Reading an antibody interface on SH3 domain-binding glutamic acid-rich-like protein

The most telling residue at this site is an isoleucine in one of the target's loops, a greasy side chain that both antibody chains reach. Around it lie more hydrophobic residues and a scatter of charged ones, so a binder here has to satisfy oil and charge together. The target is SH3 domain-binding glutamic acid-rich-like protein, and the binder is an antibody Fv, a heavy chain (HC) paired with a light chain (LC). Structures and outcomes alike are computed; no experiment has yet checked any of them.

Target sequence: MVIKVFLASSSGSTAIKKKQQDVVGFLEALKIDHAQLDIASNEDNRLWMRENVPGEKKPTSGIPLPPQIFNEEMYCGDYDTFFDAKEDNTVYEFLGLTPPPGSKRKVAEEEEQEEGEEDKED

Starting antibody, HC then LC: VH: EVQLVESGGGLVQPGGSLRLSCAASGFTLDVYIMHWVRQAPGKGLEWVASILSILGITSYADSVKGRFTISADTSKNTAYLQMNSLRAEDTAVYYCARQELLKDKYGEPTDVLLYWGQGTLVTVSS VL: DIQMTQSPSSLSASVGDRVTITCRASQSIGNYLAWYQQKPGKAPKLLIYSASTLQSGVPSRFSGSRSGTDFTLTISSLQPEDFATYYCQQSYGDPFKRTFGQGTKVEIK

Residues are numbered sequentially along each chain. The isoleucine is target I63. In the starting model HC I33, HC L52 and LC P95 packed against it. Nearby, HC I54 and HC L55 met the target's S10-to-I16 stretch, with L55 also touching A8 and P66, while HC L101 paired backbone to backbone with T60. Charge framed the site: HC D111 formed a salt bridge with target R50, LC D94 with R46, and LC K97 with E43. This starting antibody was the first baseline.

The first candidate carried two substitutions, HC I54->Y + LC F96->Y. It was predicted to bind far worse, so the baseline stayed. I54, in the second heavy-chain loop, had packed on target I16 and made backbone hydrogen bonds to S11 and G12; F96 had packed on R46. The model found no reliable placement for the variant, so its new contacts cannot be read. Tyrosine's extra bulk and polarity may have suited the greasy spot at 54 poorly, but the pair cannot be separated here.

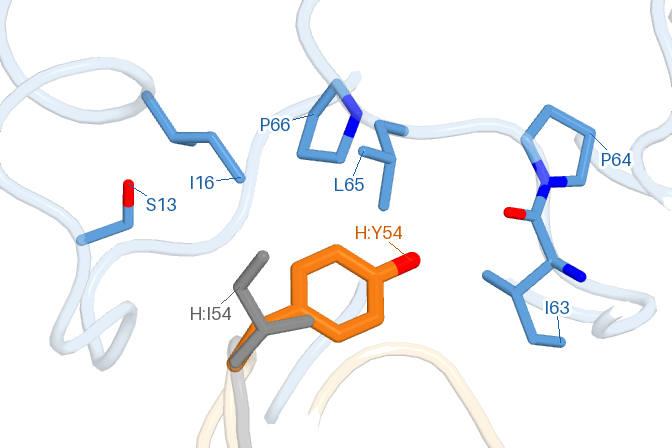
Close-up of HC I54Y laid onto the earlier design's pose, with the old side chain gray, the new one orange and target residues S13, I16, I63, P64, L65 and P66 blue. In every panel, a dashed line is a polar contact in that particular model; some don't hold up in repeat predictions, and the text doesn't count them.

The next candidate had LC F96->Y alone. It scored far below the baseline, which was kept. The old phenylalanine sat against target R46, and tyrosine keeps the aromatic ring while adding a hydroxyl. Again the predicted pose was unreliable, and the contacts do not explain so large a drop from so small a change.

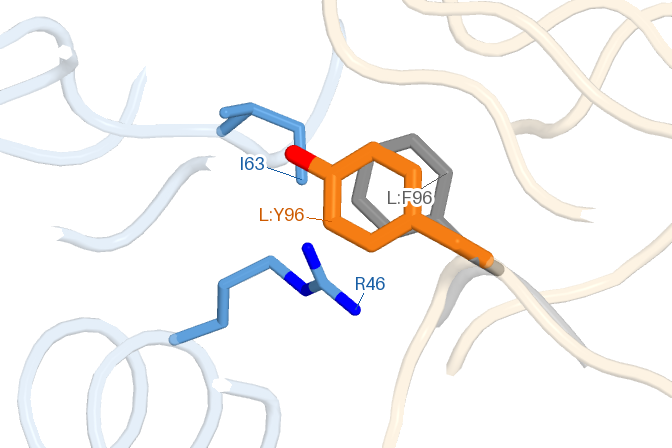
Close-up of LC F96Y, with target residues R46 and I63.

Three heavy-chain substitutions came next: V31->Y + L52->F + L55->K. This candidate finished far behind in the prediction, and the baseline was unchanged. V31 had held S61 through a backbone hydrogen bond, L52 had packed on I63, and L55 had packed on A8 and P66. No trustworthy pose emerged to show what replaced them. One plausible cost is lysine's charge in L55's hydrophobic setting, though the other two changes may have contributed.

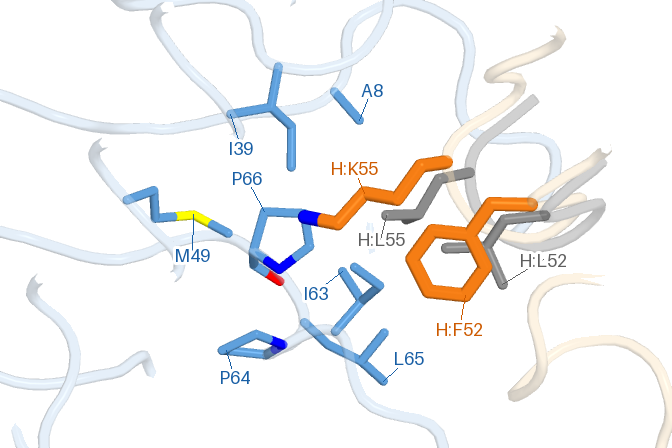
Close-up of HC L55K and L52F laid onto the earlier design's pose, with target residues A8, I39, M49, I63, P64, L65 and P66.

HC L55->V was then tried by itself. It was predicted to weaken binding, though less drastically, and was not carried forward. Valine still touched target P66 but lost A8 and the backbone hydrogen bond to S10. HC I57 gained contact with I39 and LC F96 with I63, while LC R98 came near R50, a like charge. Valine is smaller than leucine, which probably left less hydrophobic surface to bury.

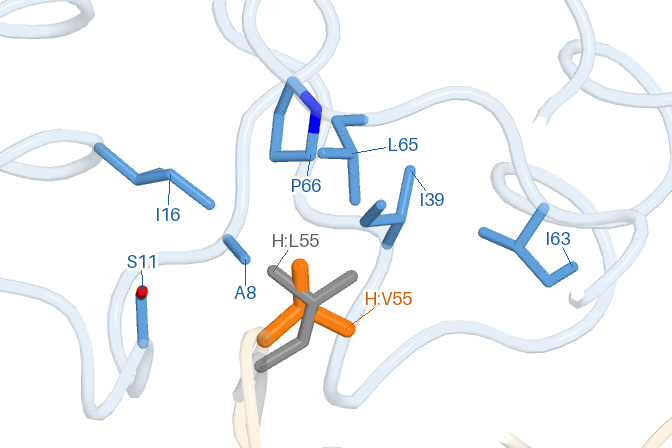
Close-up of HC L55V, with target residues A8, S11, I16, I39, I63, L65 and P66.

The third heavy-chain loop was next, with HC L101->I + D111->A. The candidate came out behind in the prediction, and the baseline held. L101 had packed on target T60 and G62 and paired with T60's backbone; isoleucine touched S61 instead. Alanine at 111 had no steady contact, so the salt bridge with R50 was gone. The whole pose shifted, and HC V31, Y32 and I33 lost their contacts too. Losing the charge partner for R50 is a likely cost, but its share is unknown.

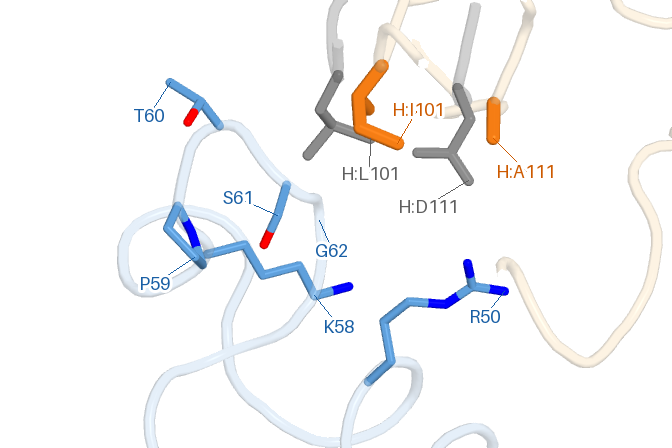
Close-up of HC L101I and D111A, with target residues R50, K58, P59, T60, S61 and G62.

At HC 55 the next substitution was L55->A. It was predicted to bind far worse and was set aside. Leucine's packing on A8 and P66 was at stake, and the model gave no dependable view of what alanine did instead. Alanine's very small side chain offers little hydrophobic surface, which fits the result.

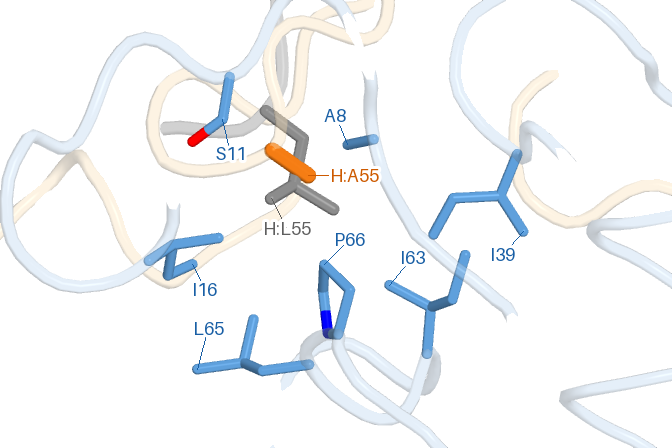
Close-up of HC L55A, with target residues A8, S11, I16, I39, I63, L65 and P66.

Another triple followed: HC V31->L + HC E100->Q + LC D94->G. It scored far below the baseline, which remained in place. V31 had its backbone bond to target S61, and E100 only grazed T60. D94 had a salt bridge with R46 but also sat near E43, a like charge. With no reliable pose, the loss cannot be assigned; removing D94's charge, and with it the bridge to R46, is one possible reason.

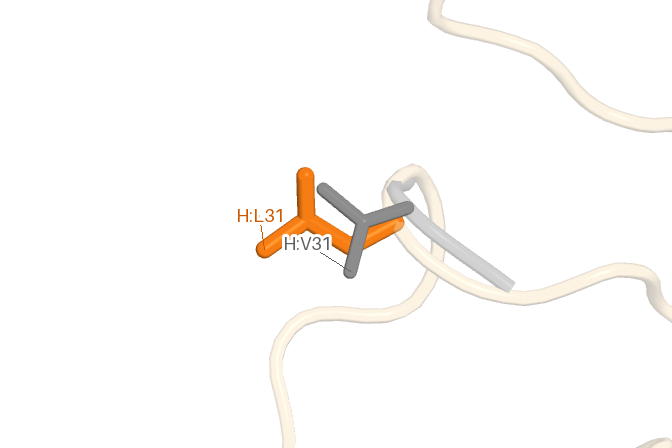
Close-up of HC V31L laid onto the earlier design's pose, with no target residue close enough to be drawn.

The next candidate combined HC S53->F + L101->T. Binding was predicted to be much weaker, and the baseline stood. S53 had made no steady contact, whereas F53 packed on target G12 and paired with its backbone. T101 touched S61, its side chain bonding to that residue's backbone, but the old pairing with T60 vanished, as did V31's bond to S61. New contacts evidently did not make up the difference; threonine's smaller, more polar side chain may be part of why.

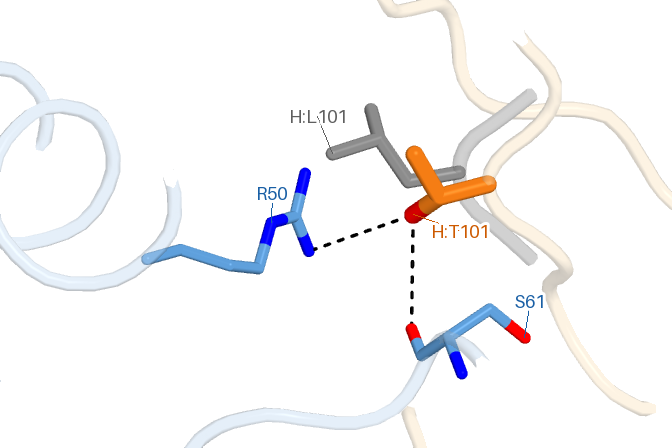
Close-up of HC L101T, the old binder laid onto the new pose, with target residues R50 and S61.

HC L55->R + LC G93->T + LC K97->N came together in the following candidate. It ended far behind in the prediction and was dropped. L55 had its hydrophobic contacts, G93 only brushed target L47, and K97 had a salt bridge with E43. The variant's placement was too uncertain to read. Asparagine is uncharged and cannot keep that salt bridge, a probable cost among three changes.

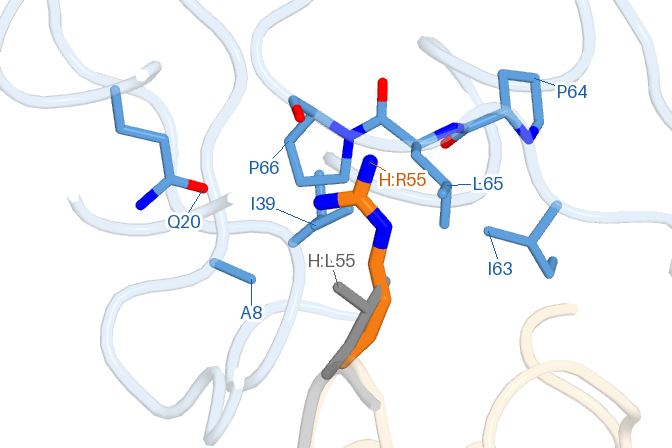
Close-up of HC L55R laid onto the earlier design's pose, with target residues A8, Q20, I39, I63, P64, L65 and P66.

HC L55->T was tested alone. It was predicted to bind far worse, leaving the baseline as it was. Threonine is close to valine in size but polar, and it replaced a leucine packed on target A8 and P66. Its own contacts could not be modelled with confidence; the polarity probably counted against it.

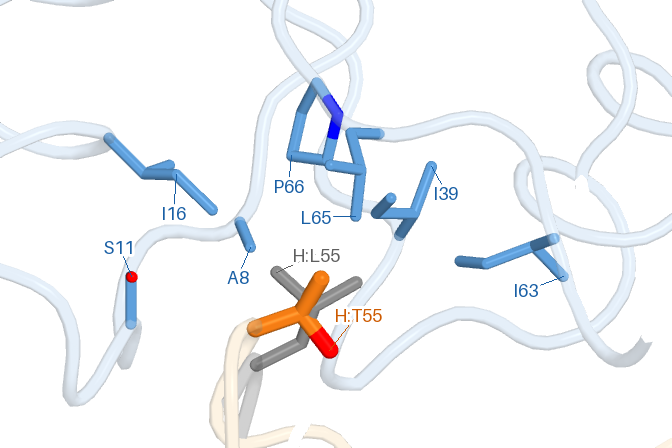
Close-up of HC L55T, with target residues A8, S11, I16, I39, I63, L65 and P66.

The next candidate held HC V31->K + HC E100->N + LC G93->R. It came out ahead in the prediction and became the new baseline. K31 kept the backbone hydrogen bond to target S61 and added packing on L65. N100, like E100, only grazed T60. R93 formed a salt bridge with E51, where glycine had just brushed L47. Opposite charges meeting at E51 probably helped, but the three substitutions were never separated.

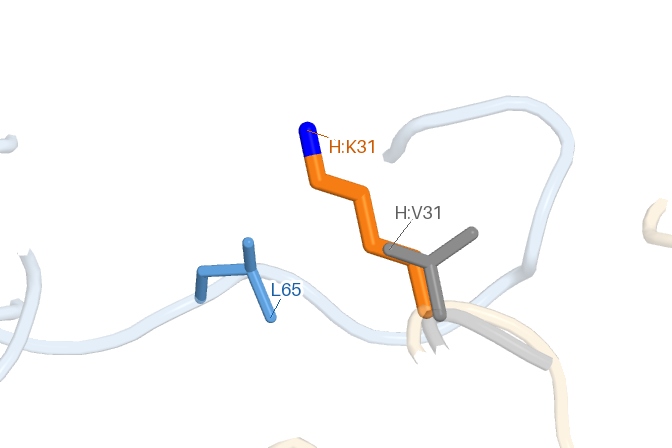
Close-up of HC V31K, with target residue L65.

On that baseline, HC S53->A + T110->S was tried. The pair was predicted to strengthen binding and was carried forward. Neither position had a steady target contact before or after, so the contacts do not account for the gain.

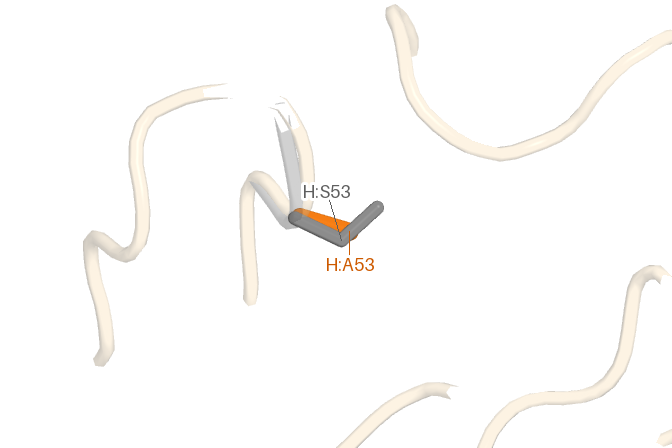
Close-up of HC S53A, with no target residue close enough to be drawn.

HC K31->V + L101->T came next, the first of these restoring the starting residue. This candidate was predicted to bind far worse, and K31 and L101 stayed. K31 had bonded to target S61 and packed on L65; V31 now bonded to R46 through its backbone and packed on L47 and R50. L101 had packed on K58, T60 and G62, while T101 moved to E43. The LC K97 salt bridge with E43 disappeared. That lost charge pairing may explain part of the drop.

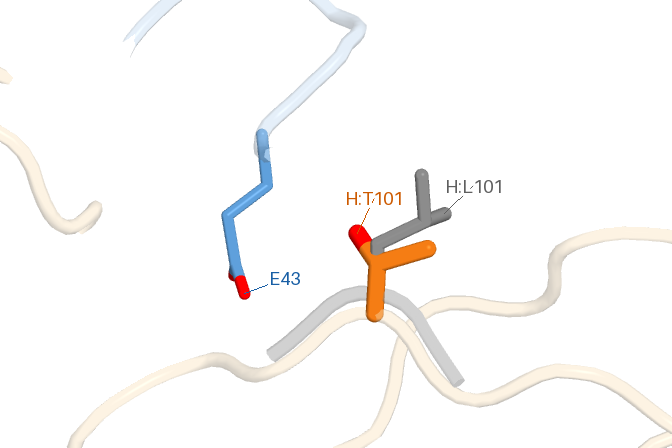
Close-up of HC L101T, the old binder laid onto the new pose, with target residue E43.

LC F96->Y was then tried on the current baseline. This time it scored above the baseline and replaced it. Y96 still packed on target R46, and LC R93 added packing on E51. HC L55 lost A8 and its bond to S10, yet the prediction improved. The same substitution had failed on the starting antibody, so its value seems to depend on the surrounding design; the contacts do not show why.

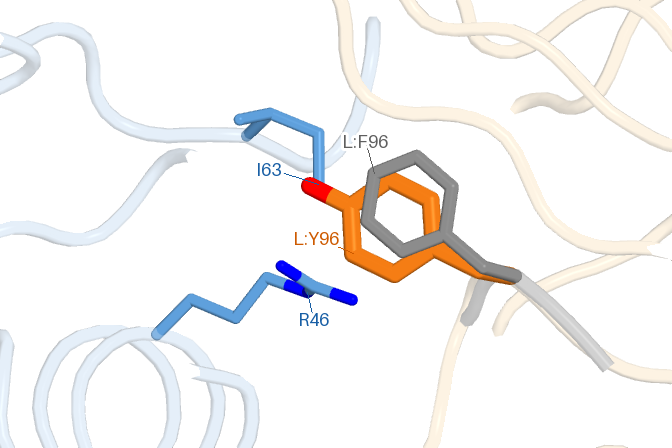
Close-up of LC F96Y in the updated design, with target residues R46 and I63.

The next pair was HC I54->V + L101->T. It landed far behind in the prediction, and the baseline was retained. I54 had packed on target S13, I16 and L65; V54 kept the backbone bond to S11 and gained one with G12, but lost that packing. T101 kept its pairing with T60 but touched only G62 otherwise, and LC R93 no longer packed on E51. Less hydrophobic contact is the likeliest reason, shared between the two positions.

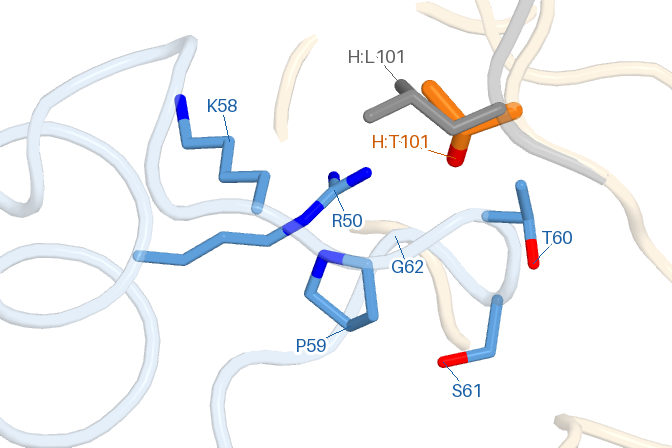
Close-up of HC L101T, with target residues R50, K58, P59, T60, S61 and G62.

LC P95->Y + Y96->G shifted the aromatic residue by one position. The candidate was predicted to bind far worse and was rejected. Y95 gained contacts with target R46 and L47 while keeping R50 and I63, but G96 touched nothing steadily. HC K31 lost L65, LC D94 lost L47, and LC K97 lost its salt bridge with E43. The missing aromatic side chain at 96 may have mattered more than the contacts gained at 95.

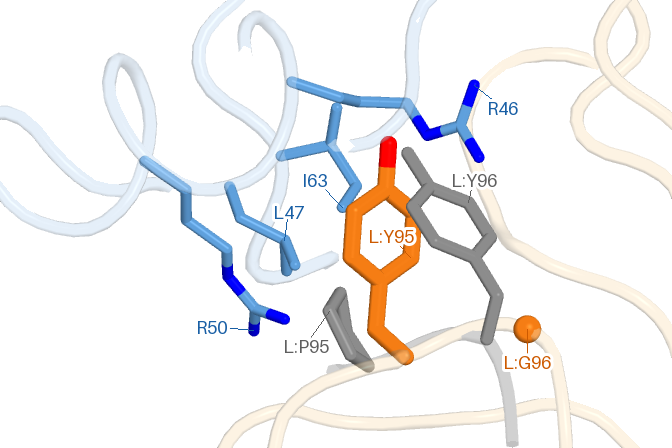
Close-up of LC P95Y and Y96G, with target residues R46, L47, R50 and I63.

The best design was therefore the starting antibody with HC V31K, S53A, E100N and T110S, plus LC G93R and F96Y. It is predicted to bind far better than the start.

Best design, HC then LC: VH: EVQLVESGGGLVQPGGSLRLSCAASGFTLDKYIMHWVRQAPGKGLEWVASILAILGITSYADSVKGRFTISADTSKNTAYLQMNSLRAEDTAVYYCARQNLLKDKYGEPSDVLLYWGQGTLVTVSS VL: DIQMTQSPSSLSASVGDRVTITCRASQSIGNYLAWYQQKPGKAPKLLIYSASTLQSGVPSRFSGSRSGTDFTLTISSLQPEDFATYYCQQSYRDPYKRTFGQGTKVEIK

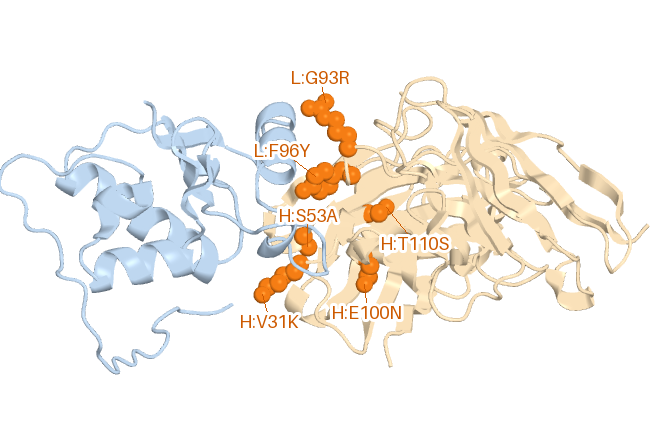
The whole final complex, target pale blue and binder pale orange, with the side chains that differ from the start shown as orange spheres.

For this target, the predictions favor a hydrophobic core edged with matched charges. HC 55 is the clearest case: leucine outscored valine, alanine and threonine in single swaps, and lysine and arginine failed in combinations. Leucine is also favored at HC 101, and isoleucine at HC 54, though their replacements were always tested in company. HC I33, HC L52 and LC P95 cover I63 and are best left hydrophobic.

Around that core, the model favors a base at LC 93 facing E51, LC K97 facing E43, and HC D111 facing R50. Lysine at HC 31 looks useful beside L65, but it arrived with other changes. LC 96 appears to want an aromatic residue against R46, with tyrosine helping only in the later design. What to avoid, on these predictions, is shrinking or charging HC 55, putting threonine at HC 101, or giving up the charge partners of E43 and R50. Extra contacts alone are a poor guide, since some candidates gained them and still fell far behind.